Fitting a helical minibinder to a GNAT acetyltransferase

A surface that mixes oily and polar groups asks a binder to cover the former without burying the latter unpartnered. This site, on a GNAT family acetyltransferase from Bacteroidales, posed that problem across helices, strands and loops, where aromatic rings and methionines lay among amides and charged side chains.

The target sequence was: MYPIKLQKTGMLTIQKVTVADCELINKMAGEVFPATYKEILSPEQLDYMMDWMYAPENIRKQMEEEGHVYFIAYKEGKPCGYVSVQQQEKDIFHLQKIYVLPHFQGSHCGSFLFKEAIKYIKEIHPEPCLMELNVNRNNKALQFYQHMGMRKLREGDFPIGNGYYMNDYIMGLDI

The starting binder, 76 residues long, was: MEYALRSLSEEDRREFFRRARRFLRARREAKARGASLRELARILEAYFPPGKFQEASYALAREIDPALFRVLVGQH

Predicted structure:
Amino acid sequence: MYPIKLQKTGMLTIQKVTVADCELINKMAGEVFPATYKEILSPEQLDYMMDWMYAPENIRKQMEEEGHVYFIAYKEGKPCGYVSVQQQEKDIFHLQKIYVLPHFQGSHCGSFLFKEAIKYIKEIHPEPCLMELNVNRNNKALQFYQHMGMRKLREGDFPIGNGYYMNDYIMGLDI
Amino acid sequence: MEYALRSLSEEDRREFFRRARRFLRARREAKARGASLRELARILEAYFPPGKFQEASYALAREIDPALFRVLVGQH
């Protein structure tokens, strides 16, 4: 007889996404998007926006035509989050998306996804390179990225005409 | 996109999503006929002219089409 407390949950695994998984990504995005915007949109409006923003065909085209690589993380066999990266130049990769499903927020899923993206980049690009991302300067995730070792590369409001700006940092990590 | 929307009133956030819905449909149709990224940028700017929705519209573009986002910010 073994103690019940010795059976730990929390085993995390990751799988590279194929075109067969685009519908799963759409489903996961549908869980992330409503949780982020539910105070702004009705459930009907959220469902509608998901069909237009995250159509599986759009994800497939990103992967097949635009060089995006997606991964899905699983915790104890359940999907818990996803990450995508895109090579933008010979020695520059961009972390385009990193999302954790609401039920798994506050777990290690986010750091796992981040580290696995780096691991993948190093496997396909063993020479030194830069991983970048954009983050709004008021986003709480900024603290997470800094904890993971990223630094601000550019502090810059991006002018977008007529006195308006994007209020983003570009963050980077040498890997 | 969430943080760009927080500075807007509730009425303006609802209007933003009404315009976003129309833009997304127009974009899908334009892409189906082979529209360039520059044409897609012009379409976005038609639905979101210079003004209070502009940052949020660029954040939307970044979420759904990073190549479009790079064209949009590269104009400035």

The structures came from a model, and all effects on binding were predicted from them rather than measured. A script chose the mutations, and each design was built on and compared with the current lead, the best design up to that point.

The first design made E55->Y in binder helix 4, where the glutamate lay against target M166 and hydrogen bonded to N167. The calculation disfavored it. The model could not place this binder with confidence, so any explanation is tentative, but a bulky ring may have been a poor substitute for those polar contacts.

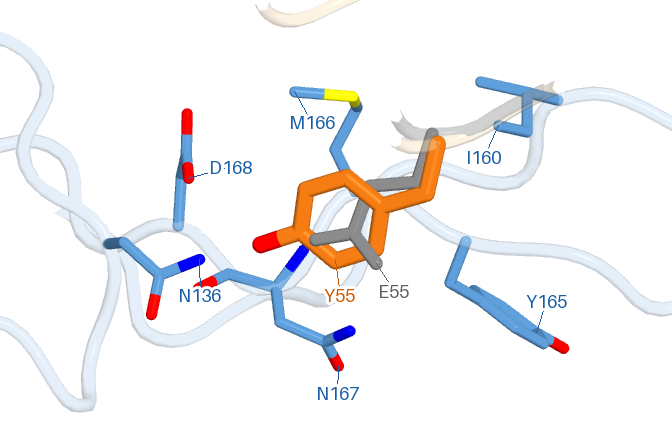
E55->Y overlaid on the earlier pose near target M166 and N167, with the old side chain gray, the new one orange and target residues blue. These views use one predicted model apiece and draw its polar contacts as dashes; the discussion ignores those that don't recur across predictions.

Next came R13->Q/P50->E/E55->V. Binder R13, in helix 2, rested on target I40, the loop residue P50 on N162, and E55 on M166 and N167. This combination was disfavored. The binder shifted, leaving Q13 only grazing the target, E50 without a steady partner and V55 against target Y164. The loss could not be assigned to any one mutation.

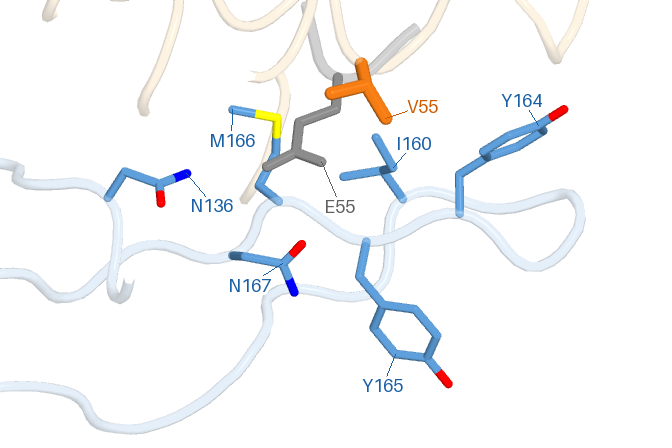
E55->V near target Y164, M166 and N167.

L24->I altered a helix 2 leucine that sat against target W52. The calculation favored the isoleucine, and this design became the current lead. I24 still touched W52, but the pose shifted: binder F17 gained target Q45 and W52, and L5 reached L41, while Y3 and E55 each gave up a hydrogen bond. Branching closer to the backbone probably let the helix settle differently against the tryptophan.

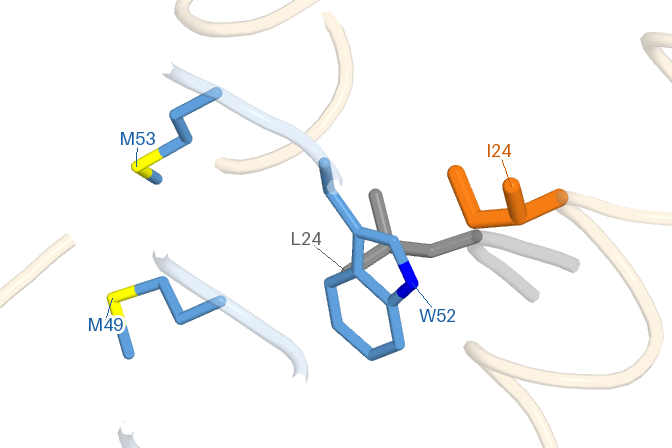
L24->I beside target M49, W52 and M53.

In binder helix 1, S7->K replaced a serine with no steady target contact. It was favored and carried forward. The lysine hydrogen bonded to target N167, apparently spanning a gap too wide for serine. Elsewhere, binder R27 formed a salt bridge with target E66.

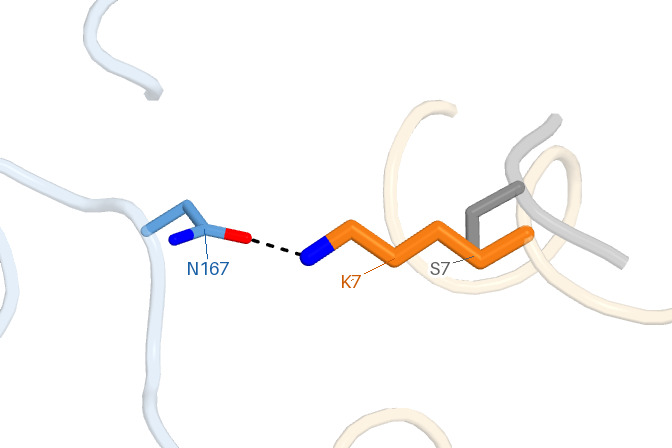
S7->K with target N167.

F17->Y added a hydroxyl to the helix 2 ring nestled among target L41, Q45, Y48 and W52. The calculation strongly disfavored it. The tyrosine kept Q45 and W52 but lost L41 and Y48, and binder L5 also came off L41. This largely nonpolar niche seemed to accommodate a polar tip poorly.

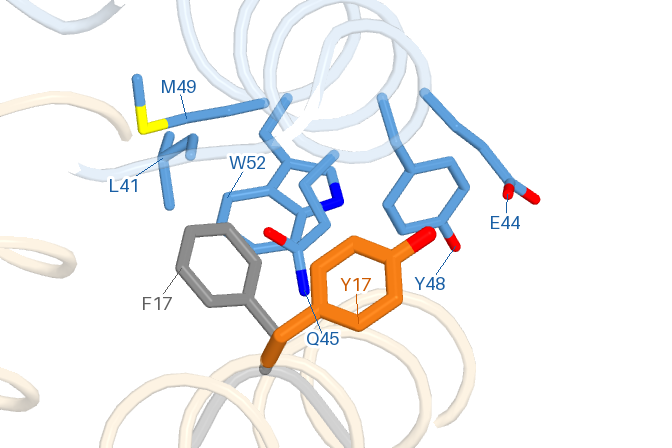
F17->Y among target L41, Q45, Y48 and W52.

R27->Y/Q54->K/R62->Q changed binder helices 2 and 4. R27 had paired with target E66, Q54 had touched I160 and bonded to its backbone, and R62 had lain on N134 and paired with D168. The trio was favored and became the current lead. Y27 had no steady contact and Q62 only brushed the target, but K54 kept the I160 contacts, spread onto G161 and Y164, and hydrogen bonded to N162. Binder R28 also gained a salt bridge to target D51. The lysine's reach is a plausible source of the gain, though no design isolated it.

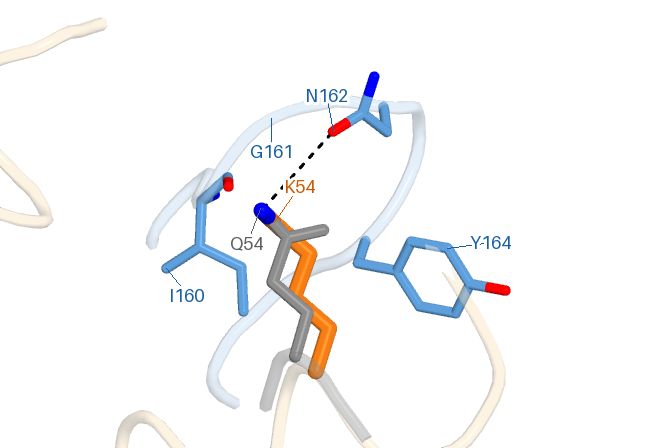
Q54->K beside target I160, G161, N162 and Y164.

A59->L enlarged a helix 4 alanine that made only glancing contact with target M166. The larger residue was disfavored. It merely skimmed target D168, and binder K54 lost G161, although E63 gained a salt bridge to target K97. The leucine may have nudged the helix without finding a nonpolar partner.

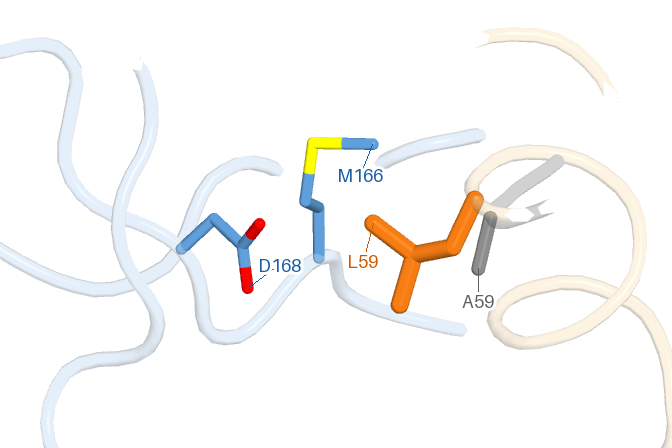
A59->L near target M166 and D168.

In F17->H/K31->S/E55->Y, binder F17 came from the niche by target W52, K31 from a salt bridge with E66, and E55 from what was now a loose contact around M166. The calculation disfavored this design by a wide margin and gave no reliable pose. Both positions 17 and 55 had been sensitive to single mutations, but the contributions here could not be separated.

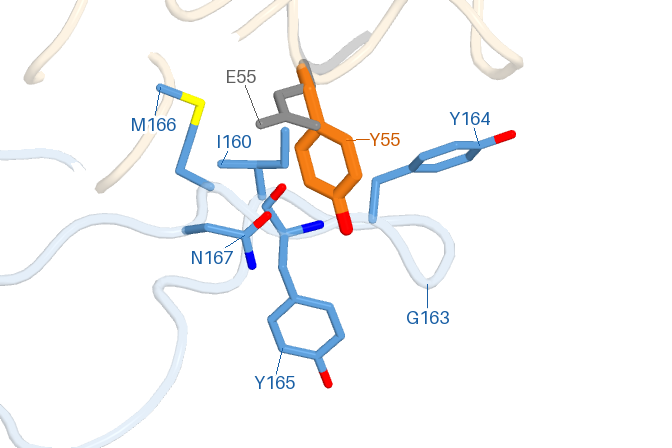
E55->Y overlaid on the earlier pose near target Y165, M166 and N167.

I24->K put a charged side chain where the binder's isoleucine met target W52. This was heavily disfavored. The binder adopted a different pose in which K24 had no steady contact, suggesting that a flexible, charged chain could not stand in for compact nonpolar packing.

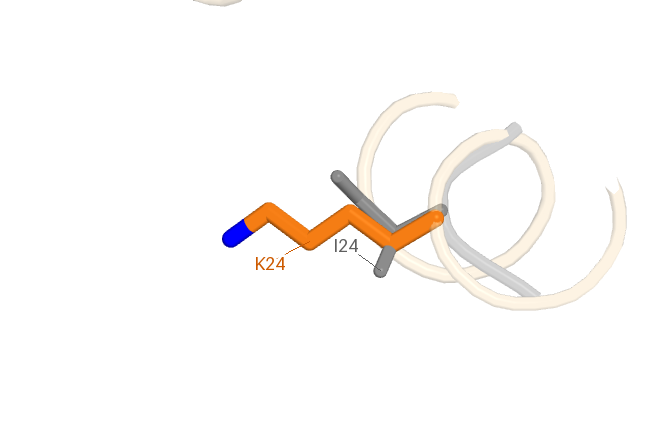
I24->K with the old binder overlaid on the new pose and no target residue near enough to draw.

Y3->R exchanged the helix 1 ring that lay across target N136, N138 and N139. The calculation disfavored the exchange. Arginine hydrogen bonded to N136 but gave up the broader packing, and binder K54 lost target G161. A flat ring probably covered these amides better.

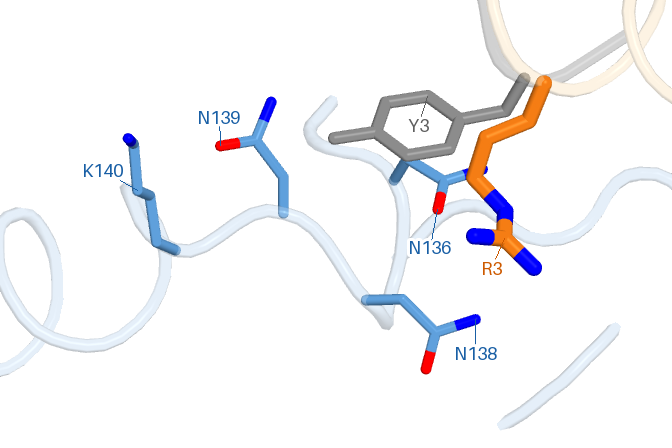
Y3->R near target N136, N138 and N139.

R6->A/F17->Y/Y58->F followed. Binder R6 had bonded to the backbone of target T36 and touched I40, F17 had filled its niche by W52, and Y58 had rested on I160. The result was strongly disfavored. In a different pose, A6 and Y17 lacked steady contacts, while F58 met target F158 and P159. F17->Y had been costly alone, making it a likely contributor.

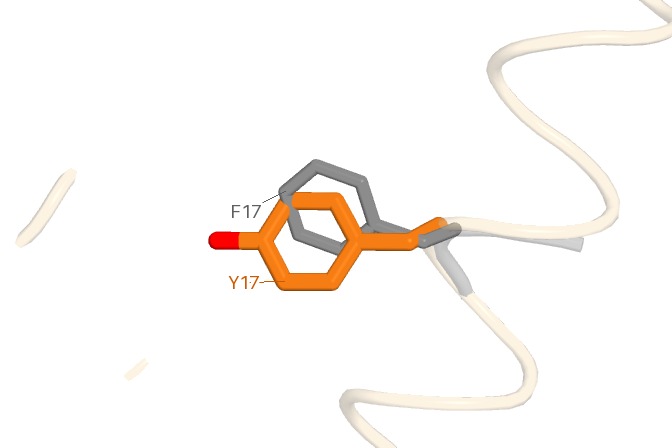
F17->Y with the old binder overlaid on the new pose and no target residue close enough to show.

R21->F replaced a helix 2 arginine that lay along target Y48 and W52 and hydrogen bonded to Y48. The calculation came out heavily against it. The phenylalanine touched Q45, Y48 and M49, but the hydrogen bond and the W52 contact were gone, and binder R6 and R13 lost contacts with target I40. Arginine's combination of a long packing surface and a hydrogen bond donor probably helped hold the helix in position.

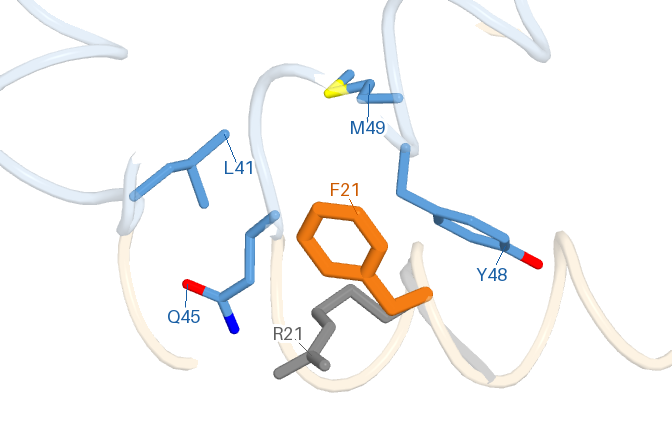
R21->F with the old binder overlaid on the new pose, near target Q45, Y48 and M49.

I24->V trimmed a carbon from the binder side chain touching target W52. The calculation was essentially indifferent, and the current lead kept its isoleucine. Valine still reached W52, consistent with the idea that the branched shape they share mattered more than length.

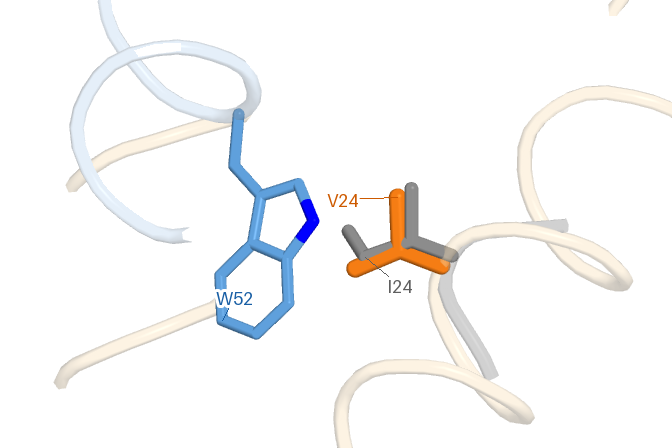
I24->V beside target W52.

I24->F/K54->R/E55->T involved the binder's contact with target W52, its lysine on I160, G161, N162 and Y164, and its loosely engaged glutamate near M166. Together these were strongly disfavored. F24 still touched W52 and T55 remained peripheral, while R54 held I160 and Y164 but lost G161 and N162. That loss or the extra bulk at position 24 could have been responsible.

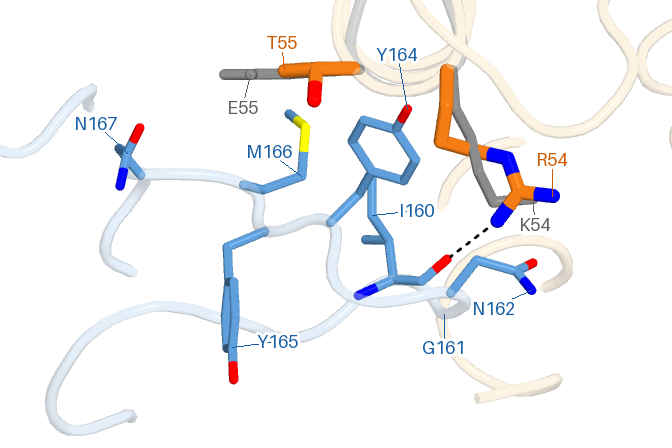
K54->R/E55->T near target I160, G161, N162, Y164 and M166.

Y58->F removed the hydroxyl from the helix 4 ring resting on target I160. It was neither favored nor disfavored, and the current lead stayed as it was. Phenylalanine kept the I160 contact, so the hydroxyl appeared dispensable. This also made Y58->F an unlikely culprit in the earlier triple mutation.

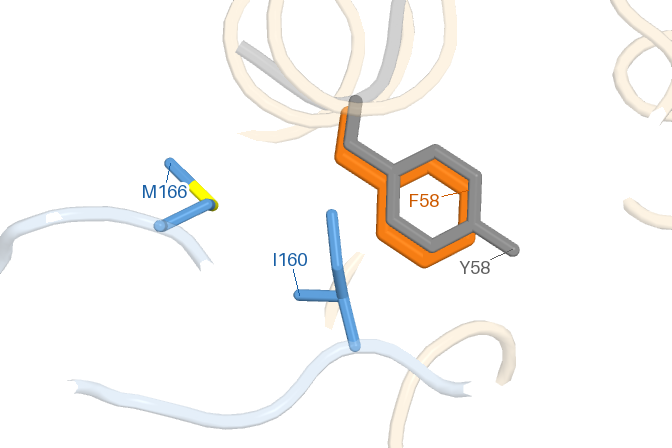
Y58->F near target I160 and M166.

The best design overall carried S7->K/L24->I/R27->Y/Q54->K/R62->Q. The calculation favored it strongly over the start, and its interface was modelled with confidence.

Its sequence was: MEYALRKLSEEDRREFFRRARRFIRAYREAKARGASLRELARILEAYFPPGKFKEASYALAQEIDPALFRVLVGQH

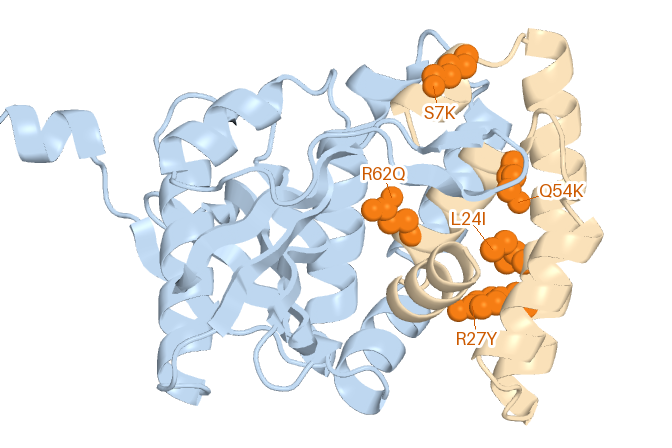
The final complex, with the target pale blue, the binder pale orange and side chains that differ from the start shown as orange spheres.

The predictions favored a binder whose helix 2 fitted closely around target Y48 and W52. That meant phenylalanine at binder position 17, arginine at 21 to combine packing with a hydrogen bond, and isoleucine or valine at 24. Tyrosine at 17, phenylalanine at 21 and lysine at 24 each carried a large predicted penalty and were the clearest things to avoid.

Beyond that patch, the predictions favored tyrosine at binder position 3 over the target's asparagines and lysine at 7 to reach N167. Lysine at 54 engaged the target's I160 to Y164 stretch, though its support came only from combined mutations. Either tyrosine or phenylalanine served at 58 against I160. Alanine was preferred to leucine at 59, and every design that replaced the glutamate at 55 was disfavored, although only tyrosine was tried there alone.